# Shaping a minibinder for a ribosomal protein acetyltransferase

A loop tyrosine, offering both an aromatic face and a hydroxyl, stands out in this site on [ribosomal protein bS18]-alanine N-acetyltransferase from Eubacteriales. Beside it run strands bearing hydrophobic and acidic side chains.

Target: MQLPDCERVAEISALTLPERWSYQEICKVLQYDYNVYYIAWDTLQEDVVGFAGIMVIAEDSELLNIAVDPQYQHKGIGTLLMDKIVEESWKHGADRILLEVRSSNKMAQRLYKQYCFAMIGKRKNYYSNPTEDAWIMSLDRIR

Starting binder, 69 residues: MKIKFKNEKERETYVEEMLKSFYRELRKLGALNKRIAKFAPKFTDFAKNNGFEEAYEFGKKFIEKVKKQ

In silico complex, binder last:
């Protein structure tokens, strides 16, 4: 796997994620074997247009982040990233994938349900800026 | 208790199993995902730079802090 451009990943993160990760945080996360990041690459513009990362420890894969540059949204890039994350989670030995999503983020919830993630719980006031509950969703590996 | 290892690979294997054990404990306690994501690299770095028994105590102290919340 080719490492993503940490600077470009940080820019997409700042544009798309409420809990922005700095360039240093993204580069640091890549130093650990249980953290695996994937990028979506636009061959015409030769640039990173989206990214996703998982943390695989023991039997769980946890979706750390998934983001698509706003200029490239609604072109199926999120689906490509999700396909990759699910495939790689199983390849890395996980038995389930866990994620957290804002209760108000209906678009992301719909995408995760399309991948057969089911809600397994809620965390009150999990998010800040603004304060909001999280849905905890899980996808079990079918054997 | 002092544990001796044959080589660095054996030590790394035990540290990996220790991380998995603490991860499972944190998951059972309902720890927040971002809290676990921050714990894992801190534990990994601590275990790399300190003794095996000190890494175990580091993880135990973290677990006790989570239990108090």
């Amino acid at each position: 796997m080719q490492l993503p451009d940490c600077e470009r990943v940080a820019e997409i993160s700042a544009l798309t994620l409420p809990e922005r990760w700095s360039y240093q945080e993204i580069c640091k996360v890549l130093q650990y074997d249980y953290n695996v990041y994937y990028i979506a690459w636009d061959t015409l513009q030769e640039d990173v247009v989206g990214f996703a990362g998982i943390m695989v420890i023991a039997e769980d894969s946890e979706l750390l982040n998934i983001a698509v540059d706003p200029q490239y949204q609604h072109k199926g890039i999120g689906t490509l990233l999700m396909d990759k994350i699910v495939e790689e989670s199983w390849k890395h030995g996980a038995d389930r994938i866990l994620l957290e999503v804002r209760s108000s983020n209906k678009m992301a919830q719909r995408l995760y349900k399309q991948y057969c993630f089911a809600m397994i719980g809620k965390r009150k006031n999990y998010y800040s800026n603004p304060t909001e509950d999280a849905w905890i969703m899980s996808l079990d590996r079918i054997r | 208790m002092k544990i001796k290892f044959k080589n660095e690979k054996e030590r790394e294997t035990y540290v990996e199993e220790m991380l998995k054990s603490f991860y499972r404990e944190l998951r059972k306690l309902g720890a927040l995902n971002k809290r676990i994501a921050k714990f894992a690299p801190k534990f990994t770095d601590f275990a790399k730079n300190n003794g095996f028994e000190e890494a175990y105590e580091f993880g135990k102290k973290f677990i006790e802090k989570v239990k108090k919340q």

All structures and binding changes here are computed predictions, not measurements. Each mutant is built on the current lead, the best design so far, and compared with it. Mutations always belong to the binder.

## 1. L32S

Predicted affinity increases following L32S. Like leucine, serine in this binder loop rests against target Arg123 and Tyr126, while binder Ala31 gains a backbone hydrogen bond to Arg123. The smaller residue may let the loop settle closer, although binder Arg27 also nears the like-charged Arg123. This mutant becomes the lead.

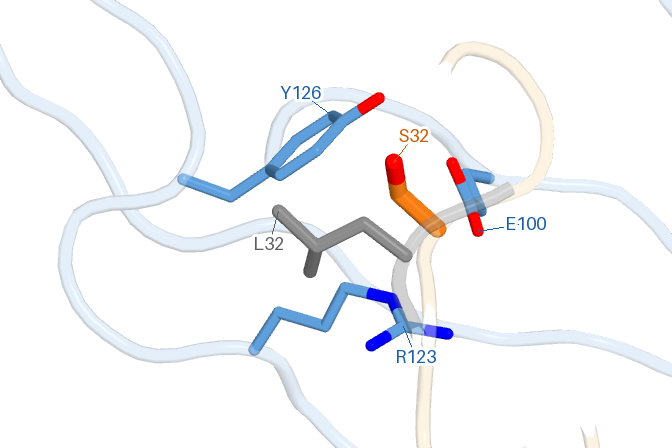
L32S near target Glu100, Arg123 and Tyr126, with the old side chain gray, the new one orange and target residues blue. These views use one predicted model apiece and draw its polar contacts as dashes; the text counts only contacts that most of the models share.

## 2. Y23W + D45L

After Y23W + D45L, the binder is predicted to hold on far more loosely than the current lead, with no reliable pose. In the lead, Tyr23 of helix 1 touches target Ile57 and hydrogen-bonds to Asp60 and Glu62. Asp45 of helix 2 pairs with target Lys28 and hydrogen-bonds to Tyr32. Tryptophan adds bulk and leucine removes a charge, so either could be responsible. Both are dropped.

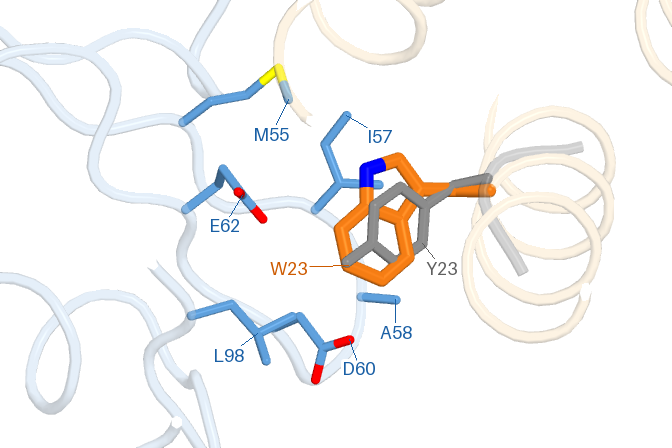
Y23W beside target Ile57, Asp60 and Glu62.

## 3. Y23Q + A31D

Benchmarked against the current lead, Y23Q + A31D ranks far lower for predicted binding and is discarded. Glutamine gives up the ring beside target Ile57, and aspartate adds charge where the binder loop's backbone bonds to target Arg123. Without a dependable pose, the cause stays open.

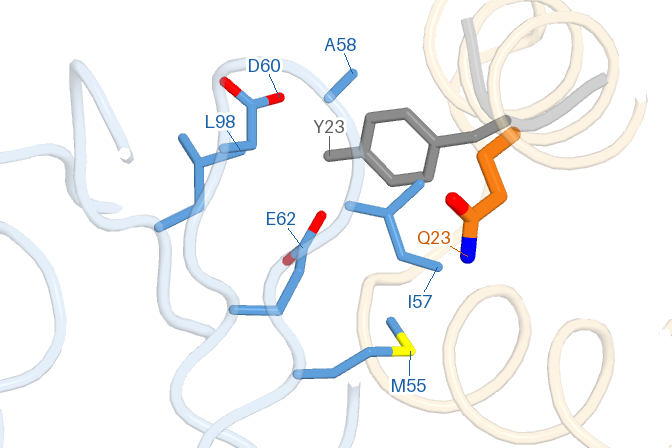
Y23Q, laid onto the earlier design's pose, near target Ile57, Asp60 and Glu62.

## 4. Y23L + R27A

The Y23L + R27A mutant is a far weaker predicted binder, again with no trustworthy placement. Leucine cannot make tyrosine's hydrogen bonds, and alanine removes helix 1's salt bridge to target Glu62 and its contact with Leu98. Stripping both polar groups from the acidic patch plausibly explains the loss. The lead stands.

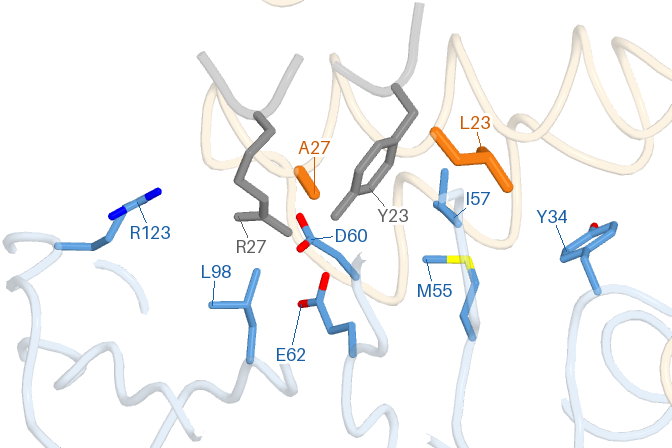
Y23L + R27A facing target Ile57, Asp60, Glu62 and Leu98.

## 5. I36R + D45L

Modelled affinity falls sharply following I36R + D45L, and the binder's position becomes uncertain. Arginine puts a charge where Ile36 of helix 2 meets the hydrophobic target Met55. D45L now appears in two heavy losses, which casts suspicion on it without isolating it. Neither mutation is kept.

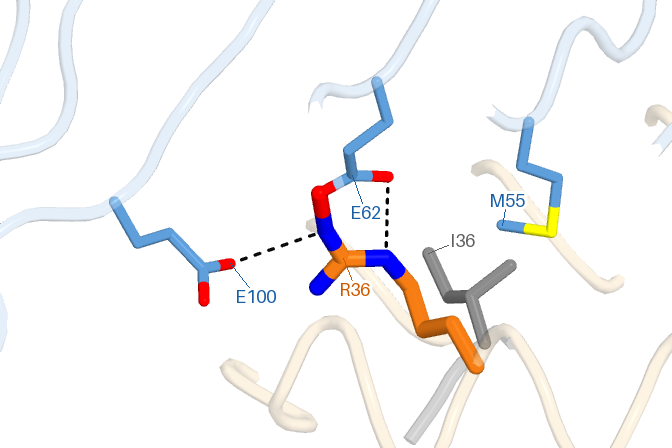
I36R near target Met55, Glu62 and Glu100.

## 6. I36V + P41R

After I36V + P41R, the expected grip is about as tight as the current lead's. The shorter valine only grazes target Met55 and Glu62. Arg41, in helix 2, keeps proline's contact with target Tyr32 and adds a backbone hydrogen bond to Tyr34, while binder Tyr23 reaches target Ala58. Small gains and losses may cancel, and the lead is unchanged.

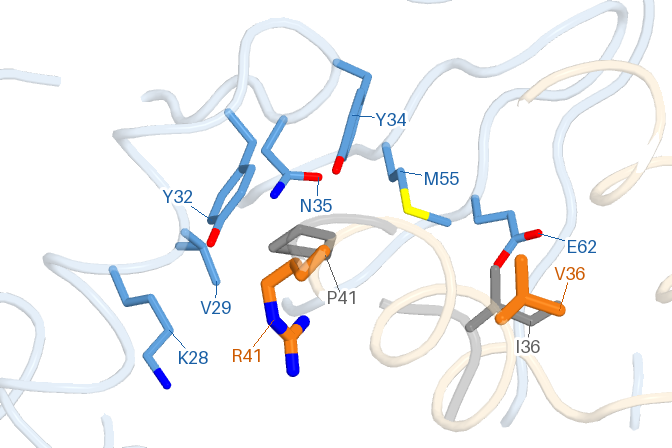
I36V + P41R with target Tyr32, Tyr34, Met55 and Glu62.

## 7. Y23H + I36L

Y23H + I36L ranks above the current lead for predicted binding. His23 retains the contact with target Ile57 and the hydrogen bond to Asp60, but lets go of Glu62. Leu36 shifts from target Met55 to Glu62. Binder Arg27 gains a salt bridge to target Asp60 and leaves Arg123, and binder Arg24 meets target Ala58. A compact polar ring may make room for better charge pairing, though the two mutations share the credit. Both carry forward.

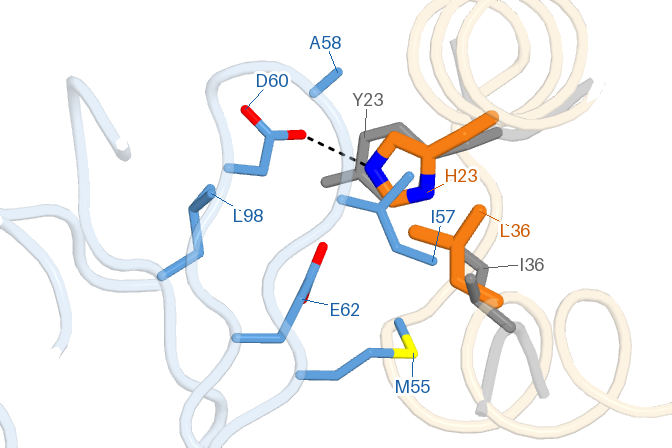
Y23H + I36L among target Met55, Ile57, Asp60 and Glu62.

## 8. N33T

N33T gives a stronger predicted binder than the current lead. Asn33, at the start of helix 2, lies against target Glu62 and Glu100, with a backbone hydrogen bond to the latter. Threonine keeps that bond and adds side-chain hydrogen bonds to both glutamates. Its short hydroxyl donor seems well placed for these acids, and Thr33 joins the lead.

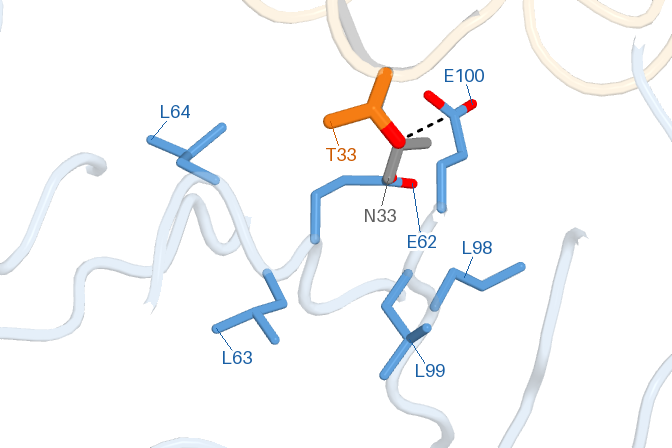
N33T beside target Glu62 and Glu100.

## 9. K20E

Computed affinity drops steeply following K20E, leaving no credible pose. Lys20 of helix 1 touches only target Ala58, but the acidic Glu59 and Asp60 come next in that chain. Reversing the charge probably brings repulsion, even though no salt bridge is broken. Lysine stays.

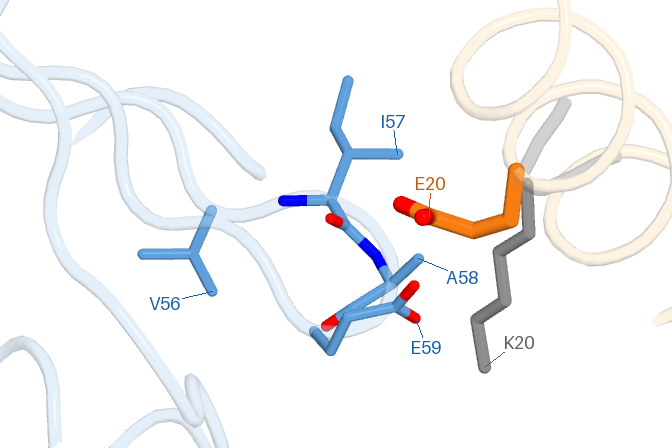
K20E, laid onto the earlier design's pose, near target Ala58 and Glu59.

## 10. A37K + P41E

After A37K + P41E, the binder is expected to hold on more tightly than the current lead. In helix 2, Ala37 reaches only target Met55, whereas lysine's long hydrocarbon stem also covers Trp21 and Leu64. Glu41 maintains contact with target Tyr32 and adds hydrogen bonds to Asn35 and, through the backbone, Tyr34. That backbone bond also appears with arginine in mutant 6, so it may simply reflect removing proline. Both mutations are adopted.

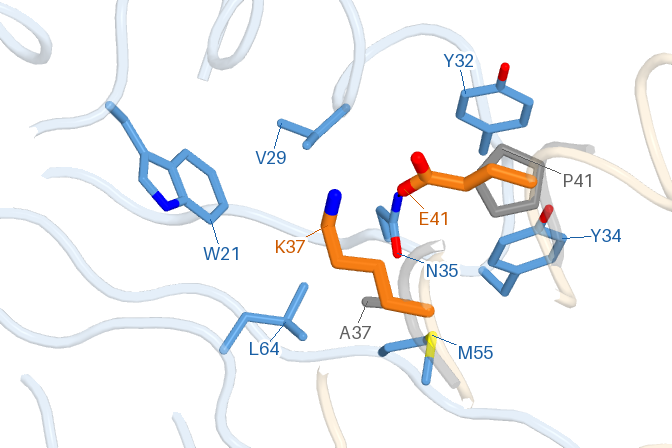
A37K + P41E with target Trp21, Tyr32, Tyr34, Asn35, Met55 and Leu64.

## 11. L36V + N50Y

Against the current lead, L36V + N50Y ranks lower for predicted binding and is set aside. Valine meets target Met55 more firmly than leucine does, but binder Leu19 loses target Ile57. Position 50, in helix 2, makes no lasting target contact with either side chain. Helix 1 may shift, though the contacts do not reveal which mutation is at fault.

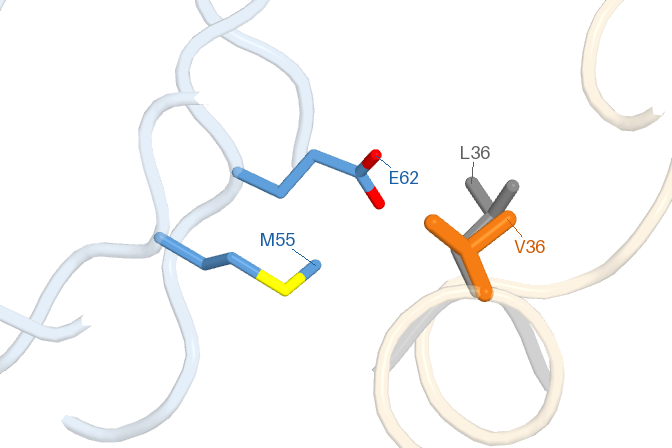
L36V near target Met55 and Glu62.

## 12. K42Q + F52V

K42Q + F52V is a stronger predicted binder than the current lead and replaces it. Neither position 42 in helix 2 nor position 52 in helix 3 steadily touches the target, before or after. The contacts do not explain the gain, which might arise within the binder's own fold.

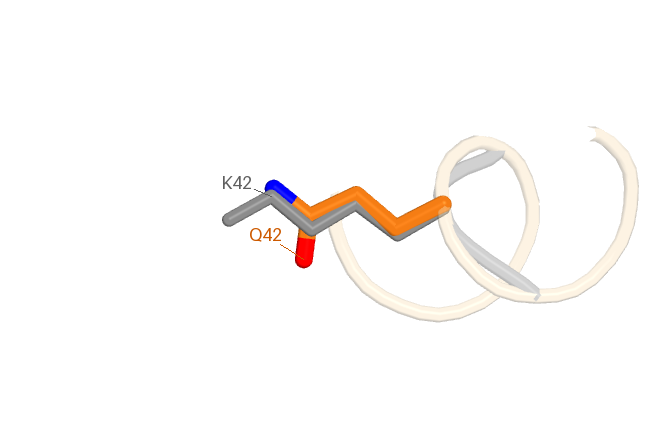
K42Q, with no target residue close enough to draw.

## 13. K34R + T44S

Predicted affinity is maintained following K34R + T44S. In helix 2, arginine rests against target Tyr126, which lysine only brushes. Serine preserves threonine's contact with target Tyr32 and hydrogen bond to Tyr34, suggesting that the hydroxyl matters more than the methyl. The lead remains as it is.

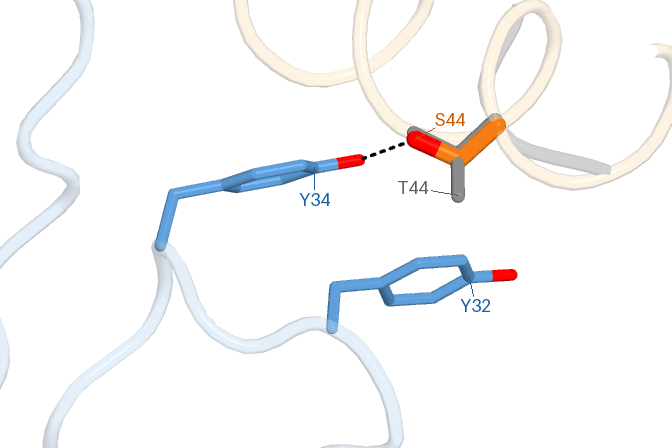
T44S beside target Tyr32 and Tyr34.

## 14. A40D

After A40D, the modelled hold is far looser than the current lead's, and no convincing pose emerges. Ala40 of helix 2 sits against target Tyr34 and forms a backbone hydrogen bond with it. This close approach probably leaves no room for a larger, charged group that needs water around it. Alanine is retained.

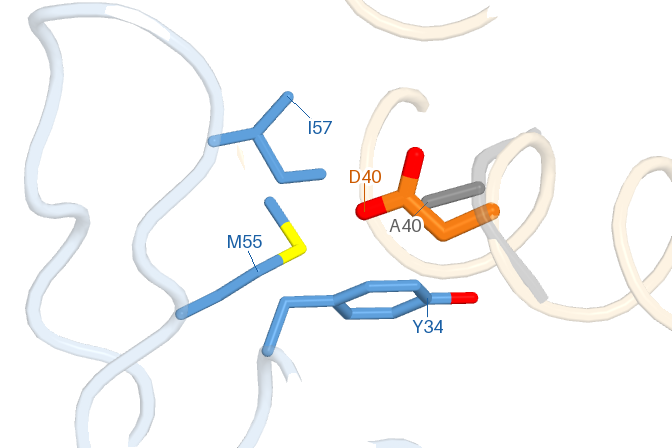
A40D, laid onto the earlier design's pose, near target Tyr34, Met55 and Ile57.

## 15. L19M + E41M

L19M + E41M ranks level with the current lead for predicted binding and is not adopted. Met19, in helix 1, covers target Tyr34 and Ile57 as leucine does. Met41 trades the hydrogen bond to target Asn35 for contacts with Lys28 and Val29, keeping Tyr32 and the backbone bond to Tyr34. Binder Lys37 loses target Trp21. These exchanges appear to balance.

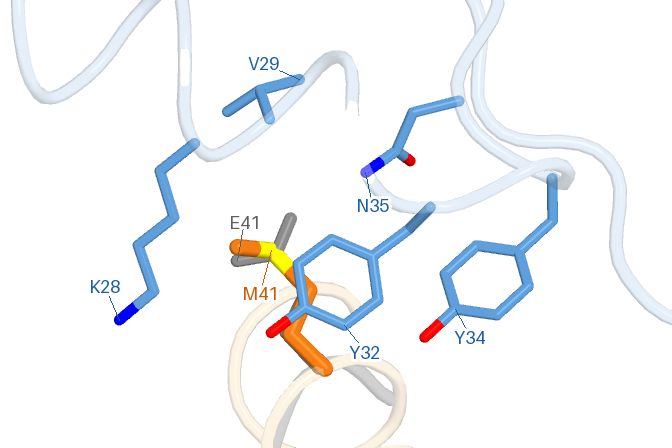
E41M among target Lys28, Val29, Tyr32, Tyr34 and Asn35.

## 16. K9A

K9A, set against the current lead, is an equivalent predicted binder. Neither lysine nor alanine at this helix 1 position has a steady target partner, which fits the outcome. The lead keeps Lys9.

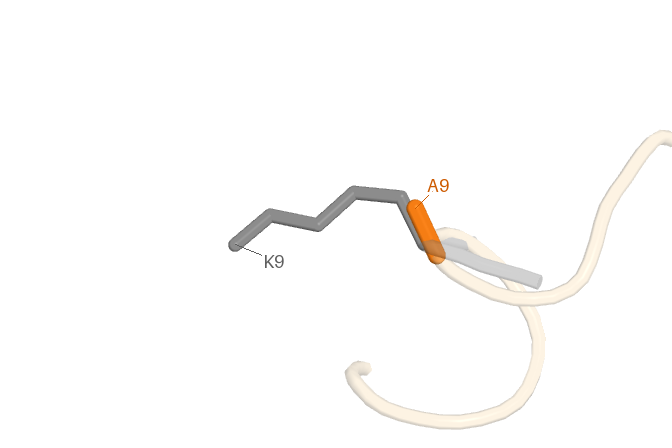
K9A, with no target residue near enough to show.

## 17. R27F + K34Y

Predicted affinity decreases following R27F + K34Y. Phenylalanine lies against target Asp60, Arg96 and Leu98 but forfeits arginine's salt bridges to Asp60 and Glu62. The binder's new tyrosine, like lysine before it, merely skims target Tyr126. The lost charge pairing is the likelier cause, despite relief from the like-charged target Arg96. Both mutations are dropped.

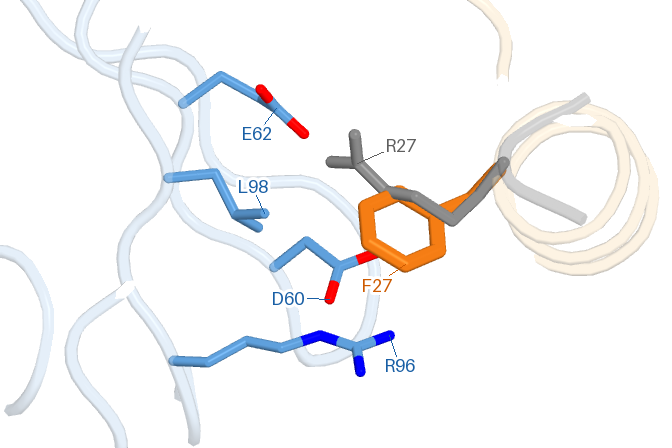
R27F facing target Asp60, Glu62, Arg96 and Leu98.

## What the target wants

The best design is mutant 12, carrying Y23H + L32S + N33T + I36L + A37K + P41E + K42Q + F52V. Its predicted binding is far better than the starting binder's, and its interface is modelled with confidence.

Final binder: MKIKFKNEKERETYVEEMLKSFHRELRKLGASTKRLKKFAEQFTDFAKNNGVEEAYEFGKKFIEKVKKQ

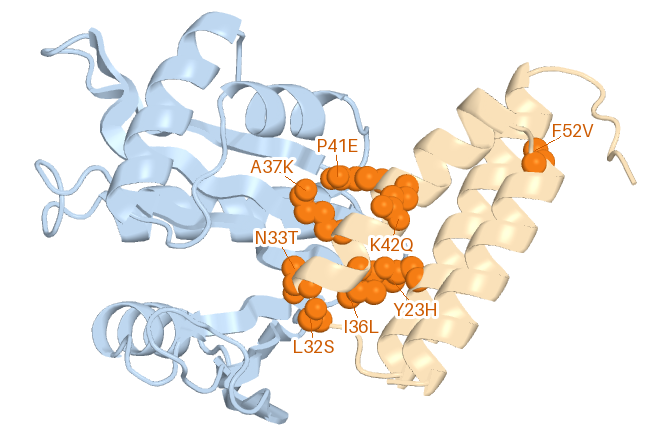
The final complex, with the target pale blue, the binder pale orange and side chains that differ from the start as orange spheres.

Along the target's acidic stretch from Glu59 to Glu62, the predictions favor positive charge and hydrogen-bond donors: binder Lys20, Arg24 and Arg27, with the compact ring of His23. They also favor a small Ser32 in the binder loop beside target Arg123, followed by Thr33 bonding to target Glu62 and Glu100.

For the hydrophobic surfaces, they favor binder Leu19 or methionine over target Tyr34 and Ile57, and the long stem of Lys37 across target Trp21, Met55 and Leu64. Around target Tyr32 and Tyr34, the preferred binder residues are a small Ala40, a non-proline residue at 41, a hydroxyl at 44 and Asp45.

The clearest things to avoid are acids at binder positions 20 and 40, each predicted to be very costly alone. On the less certain evidence of paired mutations, also avoid removing the charge at 27 or 45, placing arginine at 36, or using tryptophan, glutamine or leucine at 23.